# Reading an antibody interface with the molybdopterin synthase sulfur carrier subunit

The target, the molybdopterin synthase sulfur carrier subunit from Pseudomonadota: MIKVLFFARLKEQLGESSISVELVDGSDTNTLKEKLLARGEQWLALNDEAILMAVNQNHLSQVVTLNNGDEVAFFPPVTGG

The starting binder, an antibody Fv: VH: QVQLQQSGDDLVKPGASVKLSCKASGYTFTKFIIDWIKQRPGQGLEWIGRIFPRSGITYYNEIFKGKATLTVDISSSTAYIQLSSLSSEDSAVYFCARFDIKISRMAYWGQGTSVTVSS VL: DIQMTQSPASLSASVGETVTITCRTSGDINGFLAWYQQKQGKSPQLLVYNANNLADGVPSRFSGSGSVTQYTLKISSLQPEDFGNYYCQHSREAPLTFGGGTKVEIK

Co-folded model of the target and the binder:
């Protein structure tokens, strides 16, 4: 069970602040994204290259393996100005 | 050229199961979604569900949960649908189609497989 | 689930006429709507995607428009090959759903 959090405009666009996602052991962050995308086109917001991801409060720029109980956050960058 | 070649039509008995195939060619199989659609004789189109070939992730229309199981074999670029506990309501044409989620386009369809459940 | 209400269920028209088919949705689908043509015994063929983009190889007499919850397919100057069934379909969220269809017949 993976807890997924959405912040700022993503929360507003998706209409959810958090969800729980079941994944097979050994699944990675790409598989998590596909599971969310399977829900419909509204989830394409997560594919924006500007959207940042953190696993257990650690920012990531690459694919990682997820474990049961992990927390994944998606958030937009801080806009300057 | 993108092609989705579906398996031949089946005549099956009530209570049996059937597994239909959809072989993809002309593109990278793991980069696109495969959707499955049902059409009963003289009726409209009904979305069964989808599968991401790369991960095997599926999403089902609730009314087909327990009825349909979607799988893929990446090595043969083939998607499958298994239909269980067949009844007369399952007699239909079943289509596979390639869905391009990036541009919301489902332009490539298989020719359809007719399943007839006889008493 | 987002429900699709397609109208009319059938229409009769002569070659050369202009017809319009409407699809109403129970919720905002943000333009994630497609139109298909299906001839008897054949697979559906994509006409329009994302509400107003014409698919490759589709004649320019076909056009799509609309937004939010109301979408239309317009067929200008009907040709003999345009008679058949038409379906709308949304992809905003799963489950994807199709309209009930419109049968276009020769008058």
């Amino acid at each position: 069970m993976i807890k997924v959090l959405f912040f700022a405009r993503l929360k507003e666009q998706l209409g959810e602040s958090s969800i729980s996602v079941e994944l097979v052991d050994g699944s990675d962050t790409n598989t998590l994204k596909e599971k969310l995308l399977a829900r419909g086109e509204q989830w394409l917001a997560l594919n924006d290259e500007a959207i940042l991801m953190a696993v257990n409060q650690n920012h990531l720029s690459q694919v990682v393996t997820l474990n049961n109980g992990d927390e994944v956050a998606f958030f937009p960058p801080v806009t300057g100005g | 050229q993108v092609q989705l070649q579906q398996s031949g039509d089946d005549l099956v008995k009530p209570g049996a199961s059937v597994k239909l195939s959809c072989k993809a060619s002309g593109y990278t199989f793991t980069k696109f979604i495969i959707d499955w659609i049902k059409q009963r004789p003289g009726q409209g189109l009904e979305w069964i569900g989808r599968i991401f070939p790369r991960s095997g992730i599926t999403y089902y229309n609730e009314i087909f949960k327990g009825k349909a199981t979607l799988t893929v074999d990446i090595s043969s670029s083939t998607a499958y649908i298994q239909l269980s506990s067949l009844s007369s309501e399952d007699s239909a044409v079943y289509f596979c189609a390639r869905f391009d989620i990036k541009i919301s386009r489902m332009a490539y369809w298989g020719q359809g497989t007719s399943v007839t459940v006889s008493s | 689930d987002i429900q699709m209400t397609q109208s009319p269920a059938s229409l009769s028209a002569s070659v050369g006429e202009t017809v319009t088919i409407t699809c109403r949705t129970s919720g905002d689908i943000n333009g994630f709507l497609a139109w298909y043509q299906q001839k008897q015994g054949k697979s559906p063929q994509l006409l329009v995607y994302n509400a107003n983009n014409l698919a490759d190889g589709v004649p320019s007499r076909f056009s799509g428009s609309g937004s939010v919850t109301q979408y239309t397919l317009k067929i200008s100057s009907l040709q003999p090959e345009d008679f058949g069934n038409y379906y709308c379909q949304h992809s905003r969220e799963a489950p994807l759903t199709f309209g009930g269809g419109t049968k276009v017949e020769i008058k």

The site is mostly helical, running from target Asn30 through a loop at Gly40 to Asn47. Heavy CDR-H2 faces the stretch up to Arg39, while heavy CDR-H3 and light CDR-L1 and CDR-L3 gather around Glu41. Binder residues always carry the word heavy or light and are numbered sequentially along each chain; all others belong to the target.

Every structure and outcome here is computed, not measured in an assay. Each trial modifies the baseline, the best design so far, and is compared with it.

## Heavy Ile57Asp + light Ala94Gln

What happens to predicted binding with heavy Ile57Asp + light Ala94Gln? It falls sharply. Heavy Ile57 originally rests against Thr31 and Lys35, and light Ala94 makes a backbone hydrogen bond with Arg39. The variant cannot be placed reliably on the target, so contacts cannot explain the loss.

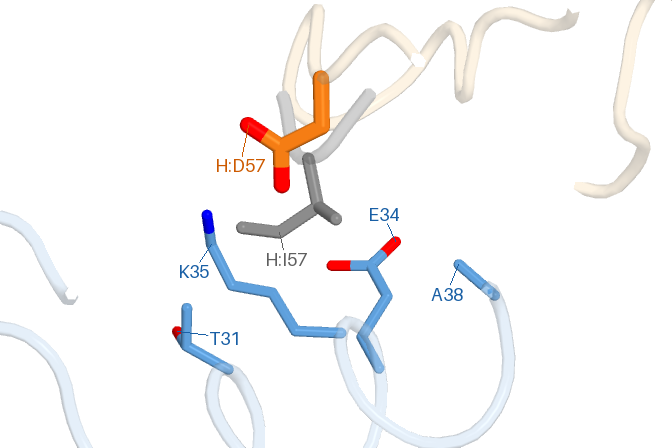
Heavy Ile57Asp near Thr31 and Lys35, with the old side chain gray, the new one orange and target residues blue. Only one of the repeated predictions is pictured each time, with dashes for its possible hydrogen bonds; the text counts only contacts that most of the models share.

## Heavy Ile57His + light Phe32Arg + light Ser91Trp

Is heavy Ile57His + light Phe32Arg + light Ser91Trp a predicted improvement or a regression? A large regression. Light Phe32 and light Ser91 both touch Glu41 in the baseline, and a bulky tryptophan might crowd that spot. Again, no trustworthy pose emerges to test the idea.

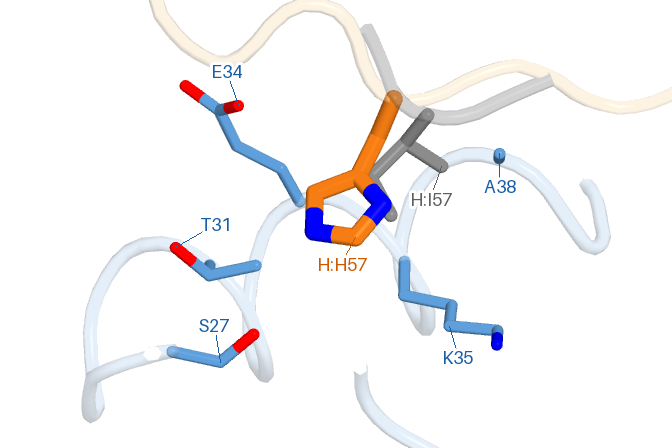
Heavy Ile57His beside Thr31, Glu34 and Lys35.

## Heavy Phe99His

Does heavy Phe99His leave the target more firmly bound in the model? Yes, more firmly. This CDR-H3 phenylalanine only leans on Glu41, whereas histidine hydrogen-bonds to it. Giving the carboxylate a polar partner probably explains the gain. Heavy Arg50 also picks up a hydrogen bond to the Ala38 backbone, and heavy Ile101 meets Glu41. The swap joins the baseline.

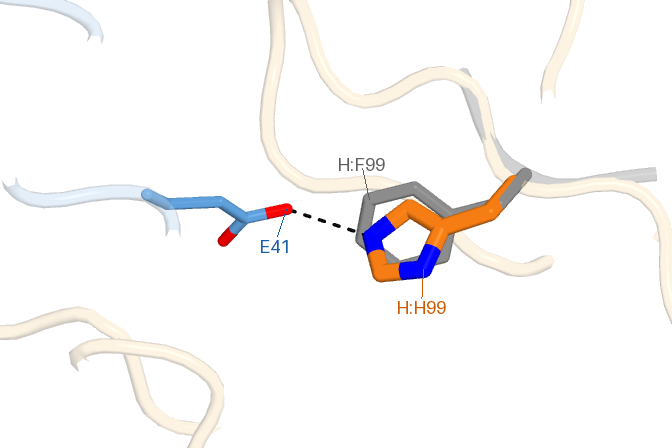
Heavy Phe99His next to Glu41.

## Heavy Phe52His + heavy Ser104Leu

After heavy Phe52His + heavy Ser104Leu, is the binder expected to attach better? No, about as before. Heavy Phe52 covers Glu34, Leu37 and Ala38, but histidine keeps only Glu34. Leucine gives up heavy Ser104's hydrogen bond to Glu41. New contacts may compensate, including a hydrogen bond from heavy Tyr59 to the Lys35 backbone. Neither swap is kept.

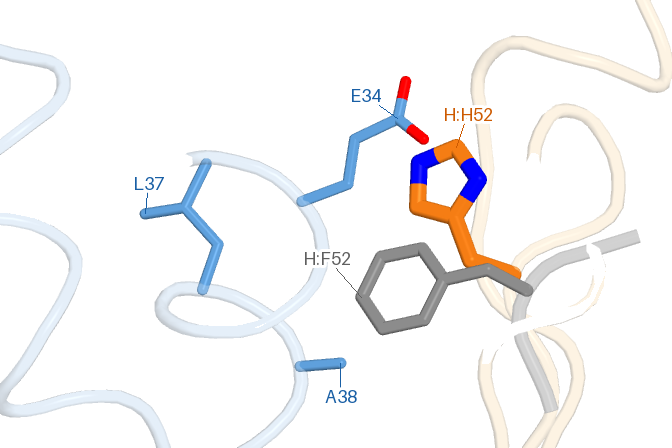
Heavy Phe52His with Glu34, Leu37 and Ala38.

## Heavy Arg50Ala + heavy Phe52Leu + light Phe32Tyr

Can you order heavy Arg50Ala + heavy Phe52Leu + light Phe32Tyr without expecting to lose binding? No, predicted binding drops steeply. Alanine cannot replace heavy Arg50's hold on Ala38, and heavy Leu52 misses Leu37, although light Tyr32 adds Gln42. Two more hydrogen bonds vanish: heavy Arg54 to Thr31 and heavy His99 to Glu41. These polar losses plausibly outweigh the scattered new contacts.

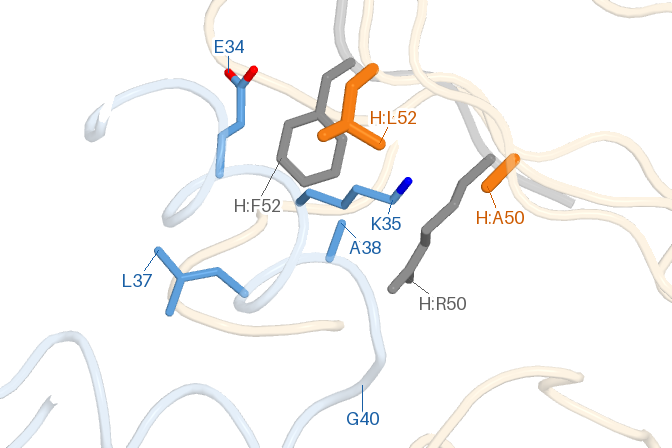
Heavy Phe52Leu and heavy Arg50Ala around Glu34, Leu37 and Ala38.

## Light Phe32Asn + light Ser91Val

Where does predicted binding go with light Phe32Asn + light Ser91Val? It goes down. Asparagine only grazes Glu41, where the ring had rested. Valine retains the backbone bond to Glu41 but lacks the hydroxyl for serine's additional hydrogen bond. Light Arg92 also loses a bond to Gln42. Either swap could be responsible.

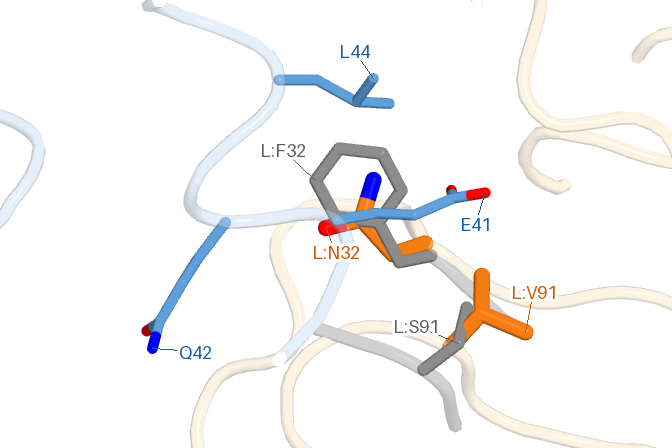
Light Ser91Val and light Phe32Asn near Glu41, Gln42 and Leu44.

## Heavy Ile57Trp + heavy Lys102His + light Phe32Leu

Does heavy Ile57Trp + heavy Lys102His + light Phe32Leu mark a predicted advance or a setback? A major setback. The swaps put a large ring by Thr31 and Lys35, alter a residue that merely brushes Leu44, and remove the ring beside Glu41. With no dependable pose, the cause stays open.

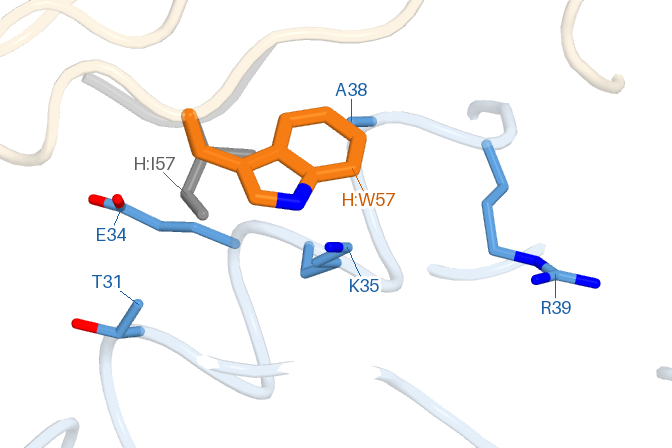
Heavy Ile57Trp near Thr31 and Lys35, with the variant laid onto the baseline's pose.

## Heavy Phe52Trp + heavy Ile57Thr

Is the modelled grip firmer with heavy Phe52Trp + heavy Ile57Thr? No, it is weaker. Tryptophan hydrogen-bonds to the Glu34 backbone but leaves Leu37 and Ala38, while threonine keeps Lys35 and loses Thr31. The new bond may not repay the reduced nonpolar surface against the helix.

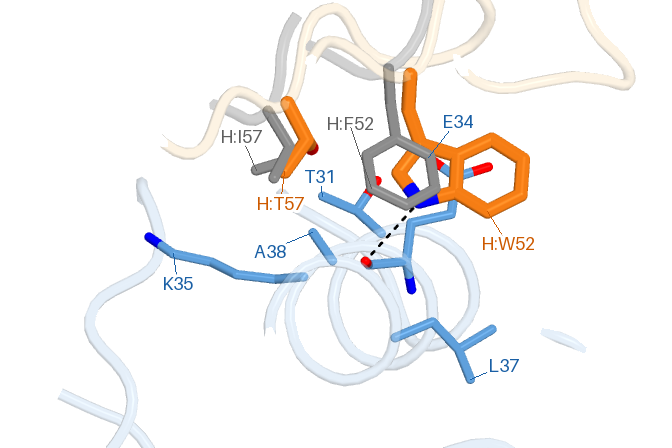
Heavy Phe52Trp and heavy Ile57Thr along Thr31, Glu34, Lys35, Leu37 and Ala38.

## Light Glu93Asp

Should the binder attach better after light Glu93Asp? No, the prediction is about level. Both acids only skim Arg39, Gly40 and Gln42, so shortening this side chain presumably disturbs little. The baseline stands.

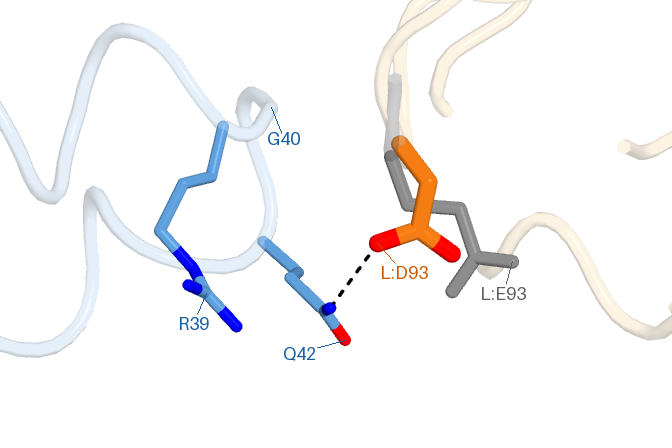
Light Glu93Asp near Arg39, Gly40 and Gln42.

## Heavy Ile57Glu + heavy Ser104Asn

Is heavy Ile57Glu + heavy Ser104Asn a safe order if you want to preserve binding? No, binding is predicted to drop. Glutamate still touches Thr31 and forms a salt bridge with Lys35. However, heavy Asn104 merely rests against Glu41, and light Ser91 also loses a hydrogen bond there. An exposed salt bridge competes with water and may offer little in return.

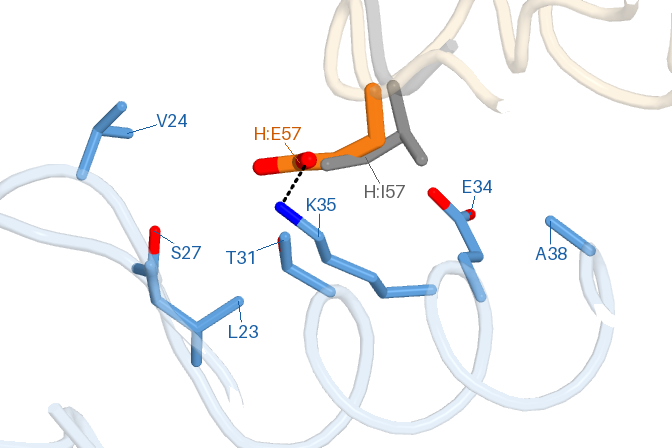
Heavy Ile57Glu with Thr31, Glu34 and Lys35.

## Light Arg92Tyr + light Glu93His

How does predicted binding respond to light Arg92Tyr + light Glu93His? It goes up. Tyrosine keeps the backbone bonds to Glu41 and Gln42 and still lies against Gln42, though arginine's extra hydrogen bond disappears. Light His93 remains peripheral, and light Phe32 now reaches Leu44. Better packing may be the reason, but the swaps cannot be credited separately. Both enter the baseline.

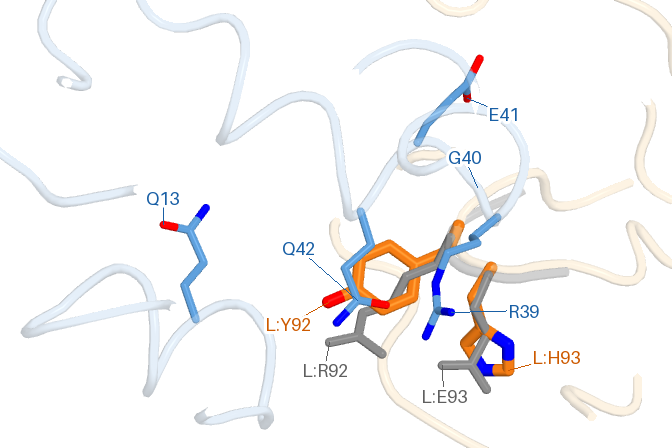
Light Arg92Tyr and light Glu93His beside Arg39, Gly40, Glu41 and Gln42.

## Heavy Ile57Val + light Phe32Tyr + light Ala94Val

In predicted binding, is heavy Ile57Val + light Phe32Tyr + light Ala94Val a step forward or back? A step forward. Heavy Val57 keeps Lys35 but releases Thr31, while light Tyr32 and light Val94 preserve their predecessors' contacts. Nearby, heavy Ile33 settles against Ala38, heavy Arg54 against Glu34 and heavy Ser55 against Thr31, while heavy Phe52 leaves Leu37 and Ala38. These conservative swaps may let the helix sit more comfortably. All three carry forward.

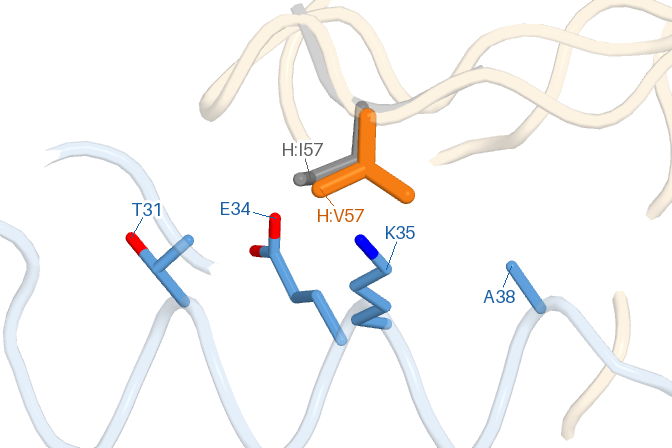
Heavy Ile57Val near Thr31, Glu34, Lys35 and Ala38.

## Heavy Ser55Leu

Does heavy Ser55Leu hold the target more firmly in the model? No, far less firmly. Leucine still touches Thr31 but cannot make serine's hydrogen bond to Glu34. Heavy Arg54 also loses its bond to Thr31, and heavy Arg50 its packing on Ala38. This lone swap suggests that a small hydroxyl here supports the neighboring contacts too.

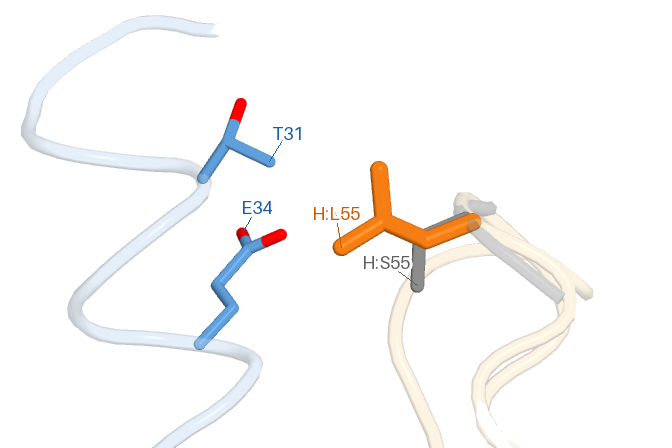
Heavy Ser55Leu by Thr31 and Glu34, with the old binder laid onto the new pose.

## Heavy Phe52Leu + heavy Ser55Asp + heavy Ser104Thr

Is attachment predicted to improve after heavy Phe52Leu + heavy Ser55Asp + heavy Ser104Thr? No, it worsens. Heavy Leu52 trades Glu34 for Ala38, and heavy Thr104 touches Glu41 without hydrogen-bonding. Heavy Asp55 loses the bond to Glu34, whose negative charge may repel it. Once more, heavy Arg54 lets go of Thr31.

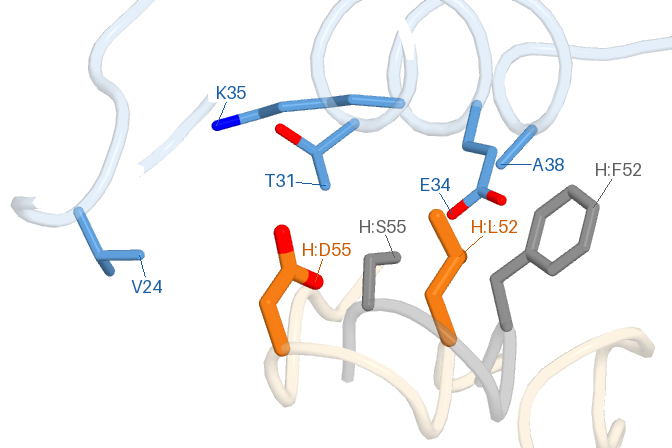
Heavy Phe52Leu and heavy Ser55Asp around Thr31, Glu34 and Ala38.

## Heavy Tyr59Leu + light Tyr92Ala + light Val94Ile

Could you order heavy Tyr59Leu + light Tyr92Ala + light Val94Ile and expect binding to hold? No, it is predicted to decline. Leucine keeps Ala38 and Arg39 but loses Lys35, including the hydrogen bond to its backbone. Light Ala92 retains its backbone bonds but no longer covers Gln42, and light Ile94 makes the same contacts as valine. Removing the two rings seems the likelier cost.

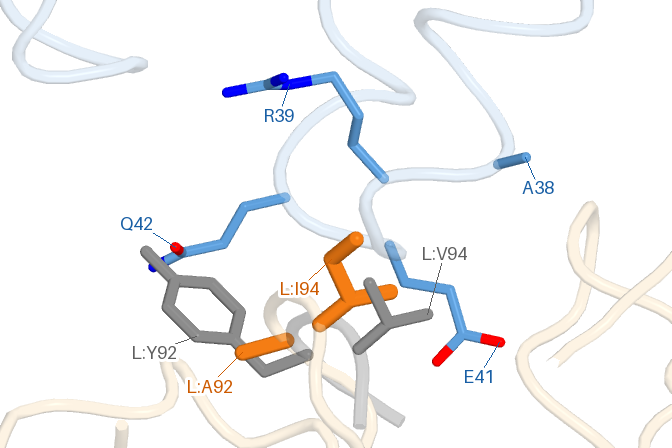
Light Tyr92Ala and light Val94Ile near Arg39, Glu41 and Gln42.

## Heavy Lys102Arg + light Tyr32Val + light Val94Ser

What becomes of predicted binding with heavy Lys102Arg + light Tyr32Val + light Val94Ser? It falls a long way. Heavy Arg102 stays marginal, and light Val32 keeps Glu41 but loses Leu44. Light Ser94 adds a hydrogen bond to the Ala38 backbone, yet heavy Tyr59 loses its bond to Lys35, and heavy Ile33 and heavy Arg54 lose packing. The missing ring and the rearranged helix contacts may both contribute.

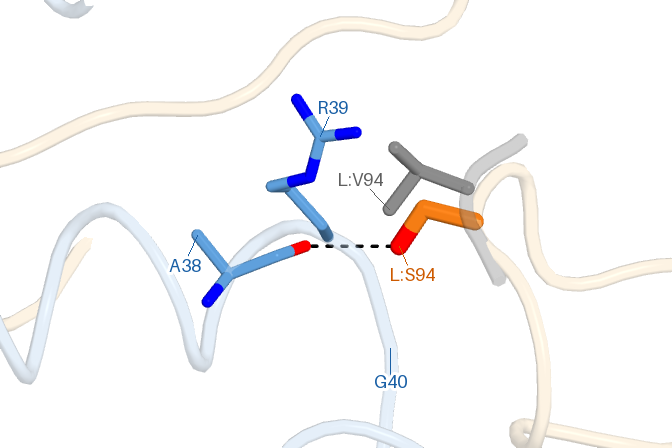
Light Val94Ser beside Ala38, Arg39 and Gly40.

## The resulting design

The best design overall combines heavy Ile57Val + heavy Phe99His + light Phe32Tyr + light Arg92Tyr + light Glu93His + light Ala94Val. Its predicted binding is far better than the starting binder's, though the modelled interface is only moderately certain.

Its sequence: VH: QVQLQQSGDDLVKPGASVKLSCKASGYTFTKFIIDWIKQRPGQGLEWIGRIFPRSGVTYYNEIFKGKATLTVDISSSTAYIQLSSLSSEDSAVYFCARHDIKISRMAYWGQGTSVTVSS VL: DIQMTQSPASLSASVGETVTITCRTSGDINGYLAWYQQKQGKSPQLLVYNANNLADGVPSRFSGSGSVTQYTLKISSLQPEDFGNYYCQHSYHVPLTFGGGTKVEIK

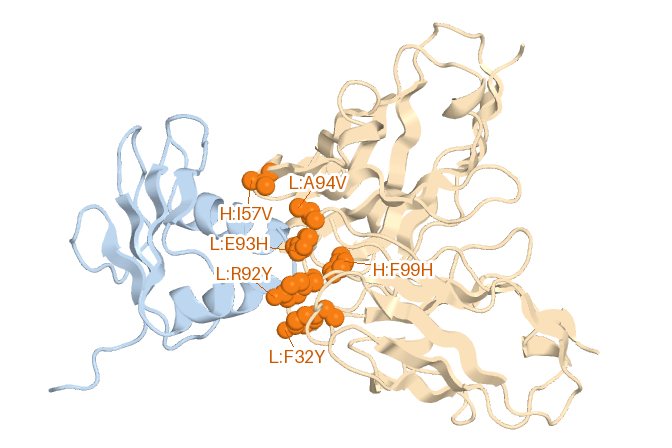
The whole final complex, with the target pale blue, the binder pale orange and the side chains that differ from the start as orange spheres.

## What this target wants

The predictions favor hydrogen-bond donors around Glu41: heavy His99, light Ser91 and heavy Ser104. Only the histidine's benefit is isolated, and heavy Ser104 can be replaced without net loss in one pairing. The backbones of light residues 91, 92 and 94 hold Arg39, Glu41 and Gln42. Aromatic rings appear to suit light 32, over Glu41 and Leu44, and light 92, against Gln42. Light 94 accommodates a compact valine, and light 93 looks tolerant.

Along the helix, the predictions favor a small hydroxyl at heavy 55 for Glu34, heavy Arg54 for Thr31 and Glu34, and heavy Arg50 and heavy Tyr59 for the Ala38 and Lys35 backbones. Heavy 57 seems to prefer a modest branched hydrocarbon against Lys35, and no variant replacing heavy Phe52 comes out ahead.

The clearest thing to avoid is a bulky nonpolar residue at heavy 55. Charged, polar or aromatic residues at heavy 57 and nonaromatic ones at light 32 also accompany predicted losses, though always alongside other swaps.